Target: MTSQEEEWQYFEEELDINDFPQQVRYRVCSRESLGHISEFADVGISVKGSHYPPGKEPKDGERKLYLLLEARHERNLKCAKEEIVRIMKDAFRQLTAQMQRGGPSGRYKVF

Starting nanobody (VHH): QVQLQESGGGLVQAGGSLRLSCAASGNTFGLLIMGWYRQAPGKEREFVAAIFREILINYADSVKGRFTISRDNAKNTVYLQMNSLKPEDTAVYYCASLDTGYWGQGTQVTVSS

The two are predicted to dock like this:
């Protein structure tokens, strides 16, 4: 009866991230972020698929970029998702601060 | 090419409200980072707000709680609802596509005391 008494539970979730801005995708997929999320939420996290820009579709058998989350408890998946969103929001704040300086001047002064 | 056209500016008393609109030409803006900047006379242009797909939103500290950015993807339009306006909000407001660097021509907002 020992193996059945310790039956493993397995939960997984896929999070689509292909269409987020590049800086946001890079931050979430960085080794630092993935390691932090895994330790913080007690999940397995893997980057799957490949990035496809807008209007381009995956080849047969390929998928657009996503994260695979794997855990022993549903609460771990919820915790991981909340932390991923927090990281994305922080990356977006940094991105928008950086774009204030670079965006307007470079594109309008073609001569 | 992206063309951006702001509207909704005007004169308003302090404490009042205005809603700015930014219509984008072309039908590819669903994946663009859209935002608002403003520039008062003699000052540098400053960030006001940005939005991505209604999910990621950022505000400048000076407008947080008073201004709300939103978008209507069916109309390719971005909005800035400005409440509790103050004289220091007086500026030309510019719509921008932050990731492409295109700007609108601006709309004047003047807040009288």
């Amino acid at each position: 009866m020992t193996s059945q008494e310790e039956e493993w539970q397995y939960f997984e979730e896929e999070l689509d991230i292909n269409d987020f801005p590049q800086q946001v995708r890079y931050r979430v997929c960085s080794r630092e972020s993935l390691g932090h999320i895994s330790e913080f939420a007690d999940v397995g996290i893997s980057v799957k698929g490949s990035h496809y820009p807008p209007g381009k579709e995956p080849k047969d058998g390929e998928r657009k970029l996503y994260l695979l989350l794997e855990a022993r408890h549903e609460r771990n998946l919820k915790c991981a998702k909340e932390e991923i969103v927090r990281i994305m929001k922080d990356a977006f704040r940094q991105l928008t601060a950086q774009m204030q300086r670079g965006g307007p001047s470079g594109r309008y002064k073609v001569f | 090419q992206v063309q951006l056209q702001e509207s909704g500016g005007g004169l308003v008393q302090a404490g009042g409200s205005l809603r700015l609109s930014c219509a984008a030409s072309g039908n590819t803006f669903g994946l663009l980072i859209m935002g608002w900047y403003r520039q008062a006379p003699g000052k540098e242009r400053e960030f006001v707000a940005a939005i991505f797909r209604e999910i990621l939103i950022n505000y400048a500290d000076s407008v947080k709680g008073r201004f709300t950015i939103s978008r209507d993807n069916a109309k390719n339009t971005v909005y800035l609802q400005m409440n509790s306006l103050k004289p220091e909000d007086t500026a030309v407001y510019y719509c921008a596509s932050l990731d492409t660097g295109y700007w609108g021509q601006g709309t004047q907002v003047t807040v009288s005391s």

The target is a KH domain-containing protein from Strongyloidea, annotated as ATP-dependent RNA helicase PRP5/DDX46/KHDC4. The starting binder covers a helix running through target M88, K89, F92 and T96, along with the neighboring loop residues D19, F20 and P21. Binder CDR2 lies across this surface, while CDR3 and the framework reach toward target M99 and the loop beyond it. Both chains are numbered sequentially, so the nanobody follows no antibody numbering scheme.

None of these binders has been made or assayed; all structures and effects on binding are predictions. Each mutant is built from, and compared with, the best design so far, called the incumbent.

L98V shortens a CDR3 leucine that rests against target M99. Predicted affinity is essentially unchanged, and the starting design remains the incumbent. Valine still reaches target M99, so the smaller side chain seems sufficient.

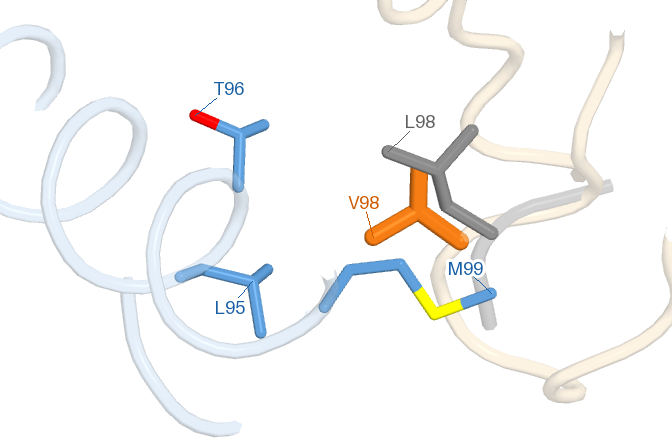
L98V beside target L95, T96 and M99, with the old side chain in gray, the new one in orange and target residues in blue. Only one of the repeated predictions is pictured each time, with dashes for its possible hydrogen bonds; the discussion ignores those that don't recur across predictions.

I55F replaces a CDR2 isoleucine that has no consistent contact with the target. The edit is predicted to boost binding and is carried forward. The ring reaches target F20 and V85, and covering this hydrophobic patch probably accounts for the gain. Binder R53 meanwhile trades its salt bridge with target D19 for contact with F20.

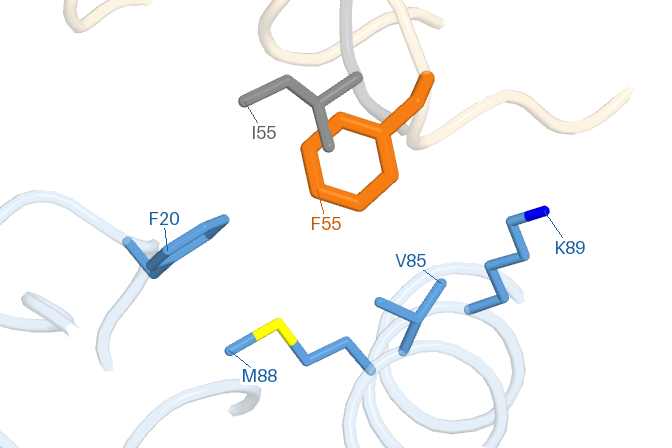
I55F with target F20, V85, M88 and K89.

L31W enlarges a CDR1 residue lying against target D19 and P54, while L56S alters a CDR2 leucine nestled among target F20, M88, K89 and F92. The calculation strongly disfavors the pair and cannot place the binder reliably. Serine would leave a largely greasy site unfilled and tryptophan may crowd the loops, but either edit could be responsible.

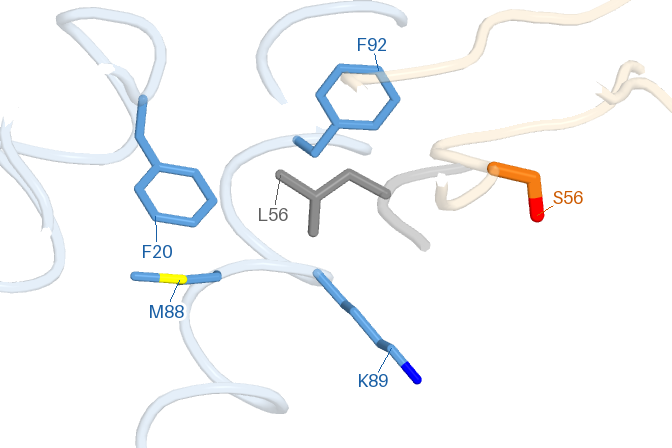
L56S, laid onto the incumbent's pose, with target F20, M88, K89 and F92.

T28I in CDR1 and E54D in CDR2 change residues that make no lasting target contact. Predicted affinity is lower. Neither new side chain engages the target, yet the binder shifts: its L31 leaves target D19 and P54, and its R53 regains the salt bridge to D19. Any effect is presumably indirect, perhaps through loop shape.

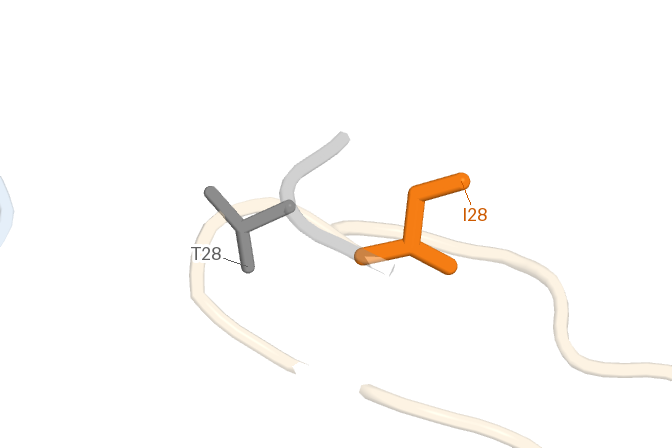
T28I, with the old binder laid onto the new pose and no target residue near enough to draw.

I33L alters a CDR1 residue touching target P21 and F92, and Y102F removes the hydroxyl from a CDR3 tyrosine that grazes target R107. Together they are predicted to diminish binding sharply. Binder L33 keeps F92 but loses P21, binder F102 has no regular partner, and the shifted pose again pulls binder L31 off the target. Isoleucine's branching may fit better here, though that edit is not tested alone.

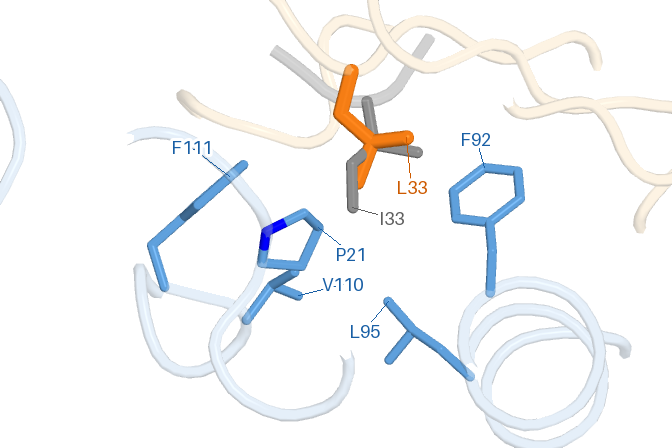
I33L with target P21, F92, L95, V110 and F111.

E54D returns, now with F55G, which removes the ring lying on target F20 and V85. Predicted affinity is much lower. The binder adopts another pose, in which its D54 forms a salt bridge with target K89 and its G55 holds nothing. Lost hydrophobic contact and a more flexible CDR2 are plausible causes, and E54D may contribute.

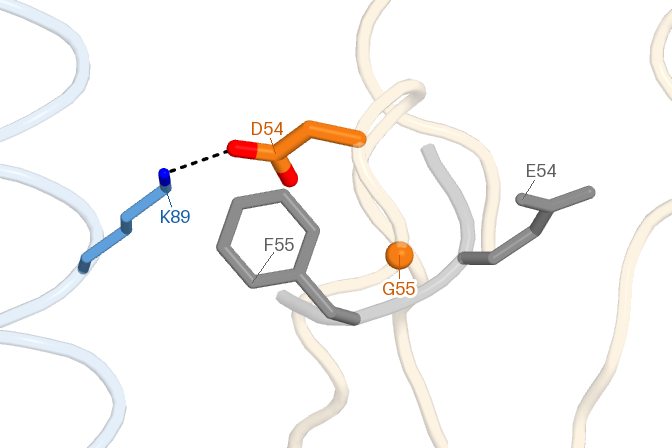
F55G and E54D near target K89, with the old binder laid onto the new pose.

L32F in CDR1 and D99N in CDR3 replace residues without a stable target partner. The calculation favors this mutant, which becomes the incumbent and keeps I55F. Binder F32 has no persistent contact in this model, and N99 only brushes target Y108 and V110. Removing a charge beside these nonpolar groups may help, but the contacts are too faint to explain the gain or assign it to one edit.

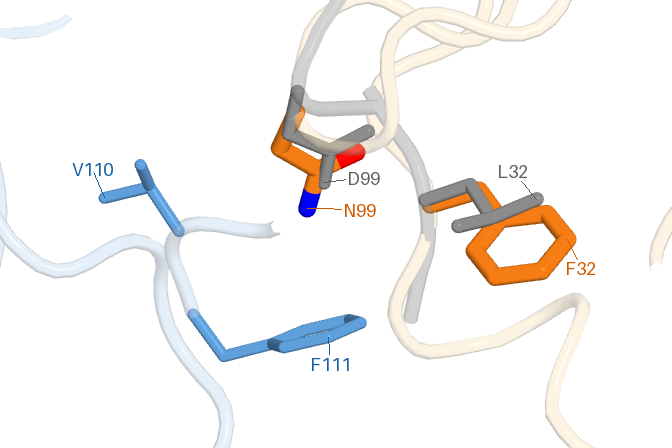
D99N and L32F with target V110 and F111.

A50D puts a carboxylate where a small CDR2 alanine sits against target F92 and T96. It is predicted to diminish binding greatly. The binder docks differently, with its D50 paired to target K89. The original, tightly enclosed site probably cannot take a larger, charged group, and the new salt bridge does not compensate.

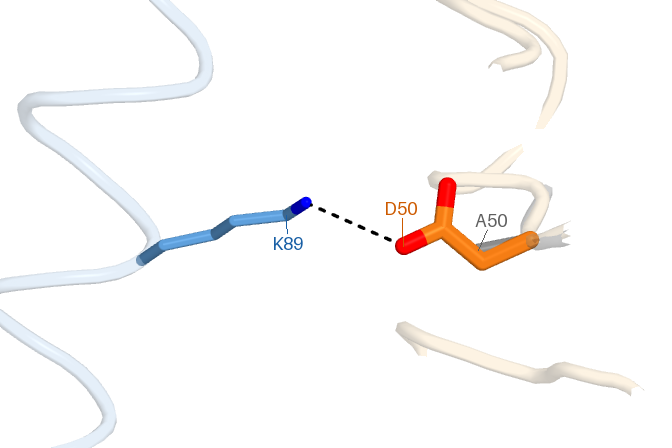
A50D near target K89, with the old binder laid onto the new pose.

E54S changes only the CDR2 glutamate, which has no regular contact with the target. Predicted affinity is far lower. Serine makes no contact either, but binder L31 loses target D19 and P54, and binder A50 loses T96, while binder I33 and F52 pick up target F111. Local contacts do not explain so large an effect; the glutamate may support the loop's conformation or charge balance.

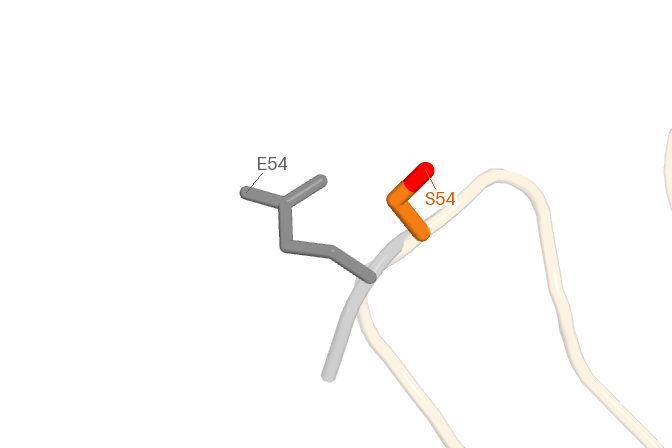
E54S, with no target residue near enough to draw.

Y59S removes a CDR2 ring that does not engage the target, and N99F replaces the asparagine brushing target Y108 and V110. The pair is disfavored by the calculation, even though binder F99 settles against target L95, M99, Y108 and V110. The added contact may come with strain, or binder Y59 may be needed to support the nanobody's own structure.

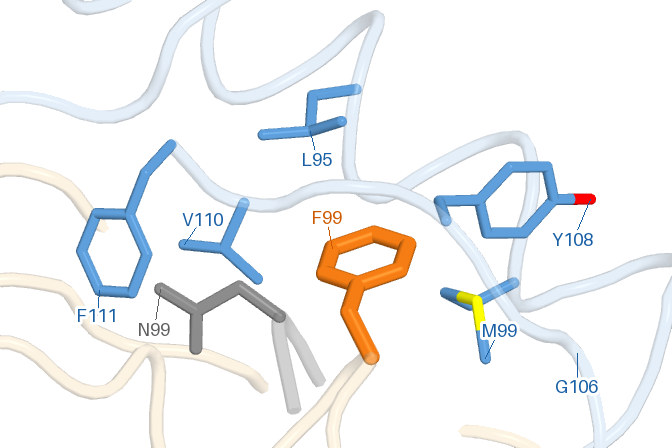
N99F with target L95, M99, G106, Y108, V110 and F111.

A50Q enlarges the alanine facing target F92 and T96, and L56V shortens the leucine among target F20, M88, K89 and F92. Predicted affinity is much lower, and no dependable pose emerges. Overfilling one site while underfilling the other would fit the earlier changes at these positions, although the two effects cannot be separated.

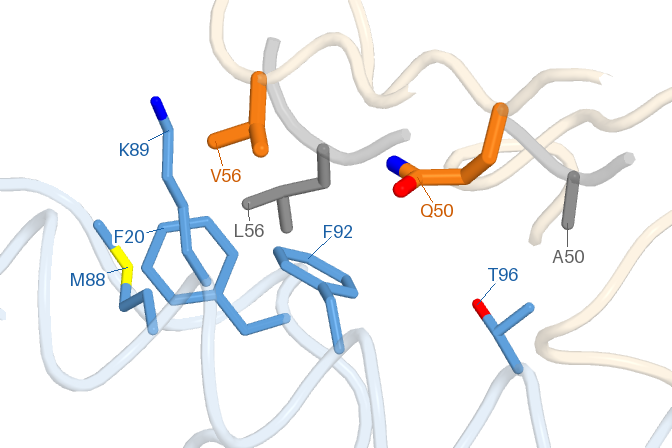
L56V and A50Q with target F20, M88, K89, F92 and T96.

F55W expands the ring that now touches target F20, V85 and M88, while N99R adds a positive charge near target Y108 and V110. The calculation weighs heavily against this mutant. In a shifted pose, tryptophan keeps F20 and V85 but exchanges M88 for K89. Binder R99 hydrogen-bonds to the backbone of target F20 and comes close to target R25, so charge repulsion may be part of the cost.

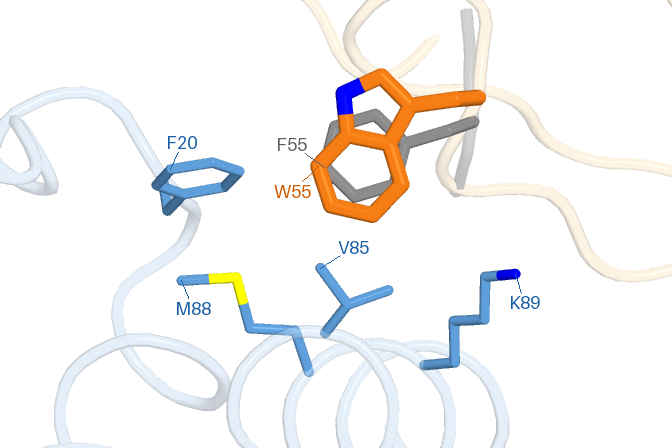
F55W with target F20, V85, M88 and K89.

G101E and Y102S alter adjacent CDR3 residues, a glycine just touching target P104 and a tyrosine currently without a firm partner. They are predicted to diminish binding. Binder E101 only skims target K109, and S102 makes no lasting contact. Glycine permits backbone shapes that other residues resist, which may matter here, as may the loss of the ring.

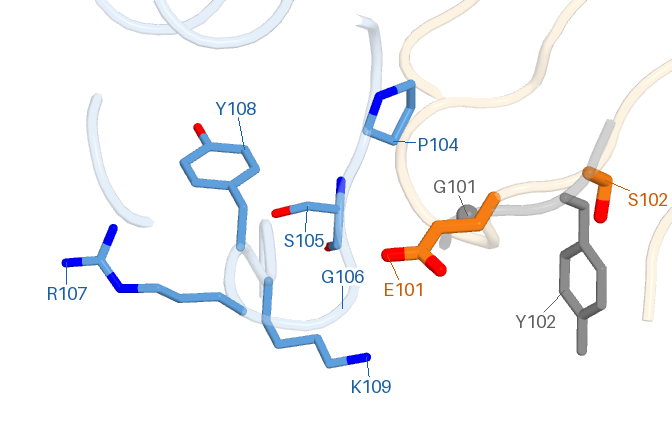
G101E and Y102S beside the target loop from P104 to K109.

L31V shortens the CDR1 leucine that by now meets target D19, P54 and F111. Predicted affinity is lower. Valine retains D19 and P54 but falls short of F111, suggesting that leucine's extra reach is useful.

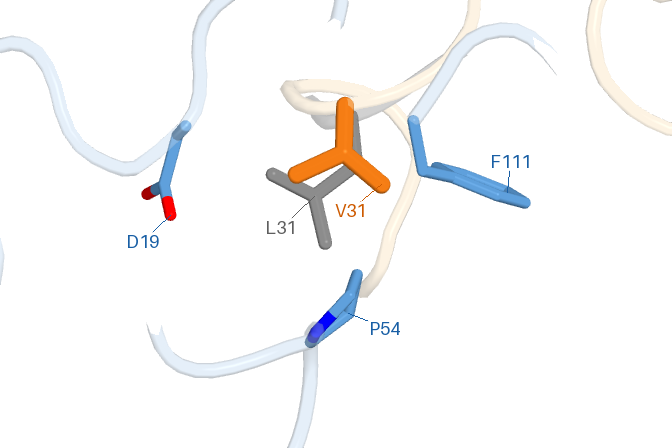
L31V with target D19, P54 and F111.

G30S changes a CDR1 glycine with no consistent target contact, and I51K a CDR2 isoleucine at the edge of target F92. The pair is predicted to boost binding and joins the incumbent. Serine finds no partner, and lysine is as marginal to F92 as isoleucine was. Elsewhere, binder I33 gains target L95, binder F55 gains K89 and binder R53 forms its salt bridge with D19, while binder A50 loses T96. The benefit seems to come from reseating neighboring residues, and it cannot be credited to either edit alone.

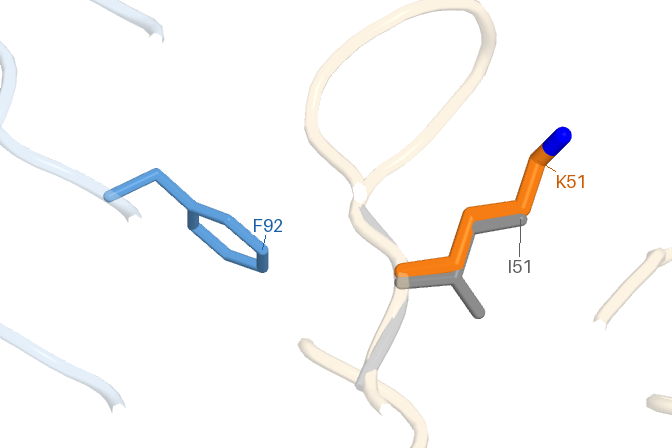
I51K beside target F92.

K51I restores the isoleucine at the edge of target F92, and G101D replaces the glycine lightly touching target P104 and G106. This mutant is disfavored by the calculation. Binder D101 meets target S105 and binder A50 regains T96, but binder L31 and F32 lose target F111, and binder I33 loses L95. The reversal may undo the reseating, or an acid may suit binder position 101 poorly, in line with the G101E mutant.

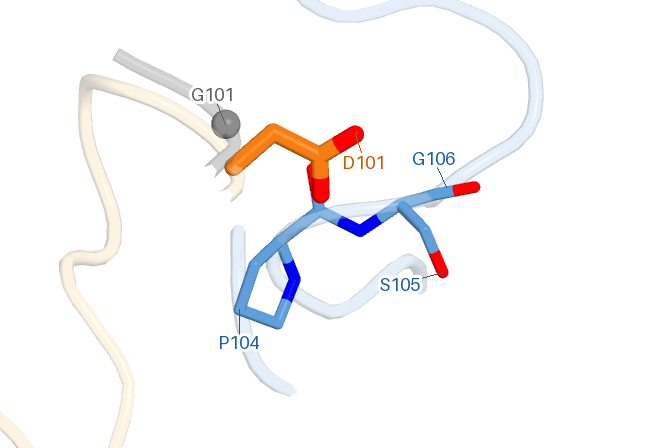
G101D with target P104, S105 and G106.

F55V shrinks the ring spanning target F20, V85, M88 and K89, while I57F enlarges a CDR2 residue that grazes target F92. Predicted affinity stays about level, and the incumbent is retained. Binder V55 has only faint contact with V85 and K89, and F57 remains marginal to F92. The contacts do not explain this tolerance: either I57F compensates, or the ring at binder position 55 matters less in this background.

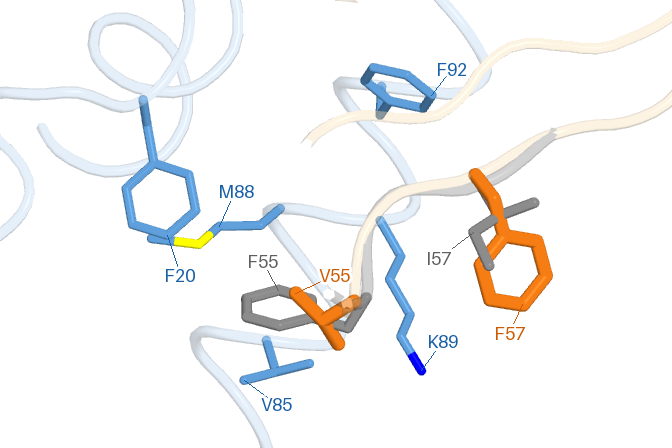
F55V and I57F with target F20, V85, M88, K89 and F92.

F52Y adds a hydroxyl to the CDR2 ring lying against target F20, P21 and F92. N58Y accompanies it, replacing an asparagine that touches target F92 and R93 and hydrogen-bonds to T96. The combination is predicted to diminish binding severely. Binder Y52 gains a hydrogen bond to the backbone of target D19, whereas Y58 still touches T96 but no longer bonds to it. The pose shifts, and binder L31 and F32 lose target F111, so the added bulk may be displacing the binder.

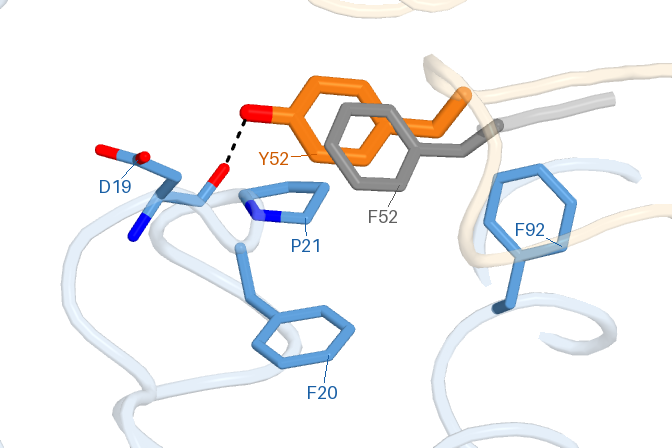
F52Y with target D19, F20, P21 and F92.

The best design carries G30S, L32F, I51K, I55F and D99N. Its predicted affinity is much higher than that of the start, and its interface is modelled with confidence.

Final sequence: QVQLQESGGGLVQAGGSLRLSCAASGNTFSLFIMGWYRQAPGKEREFVAAKFREFLINYADSVKGRFTISRDNAKNTVYLQMNSLKPEDTAVYYCASLNTGYWGQGTQVTVSS

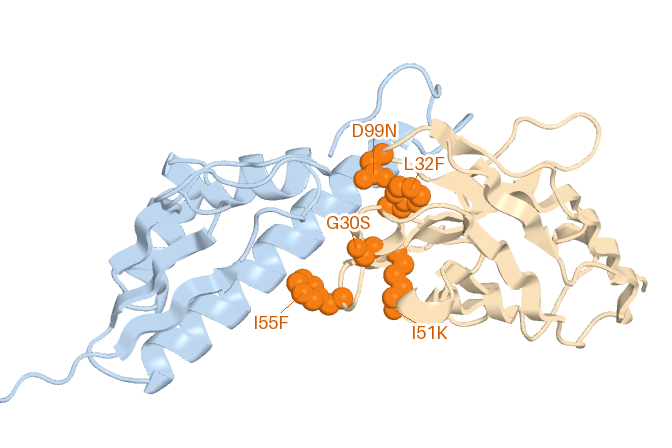
The final complex, with the target in pale blue, the binder in pale orange and side chains that differ from the start as orange spheres.

Against this target, the predictions favor a close hydrophobic fit around target F20, P21, M88 and F92. The binder supplies it with I33, a small A50, an aromatic F52 and a full-length L56. Binder F55 extends the patch to target V85 and improves on isoleucine, although valine is tolerated alongside I57F. Binder L31 and F32 cover target F111, with leucine preferred to valine at position 31.

Polar contacts border this core. Binder R53 pairs with target D19, binder N58 hydrogen-bonds to target T96, and binder N99 bonds backbone to backbone with target V110. In the framework, binder Y37, E44, R45, F47 and W103 hold the target stretch from M99 to P104, though no mutant tests them.

The predictions argue against a charge at binder position 50 and for keeping binder E54, despite its lack of direct contact. On the weaker evidence of paired edits, they also discourage shortening binder L56, enlarging both F52 and N58, putting phenylalanine or arginine at position 99, and replacing G101 with an acid. An added salt bridge or hydrogen bond is not enough for a predicted gain when the binder moves off its existing fit.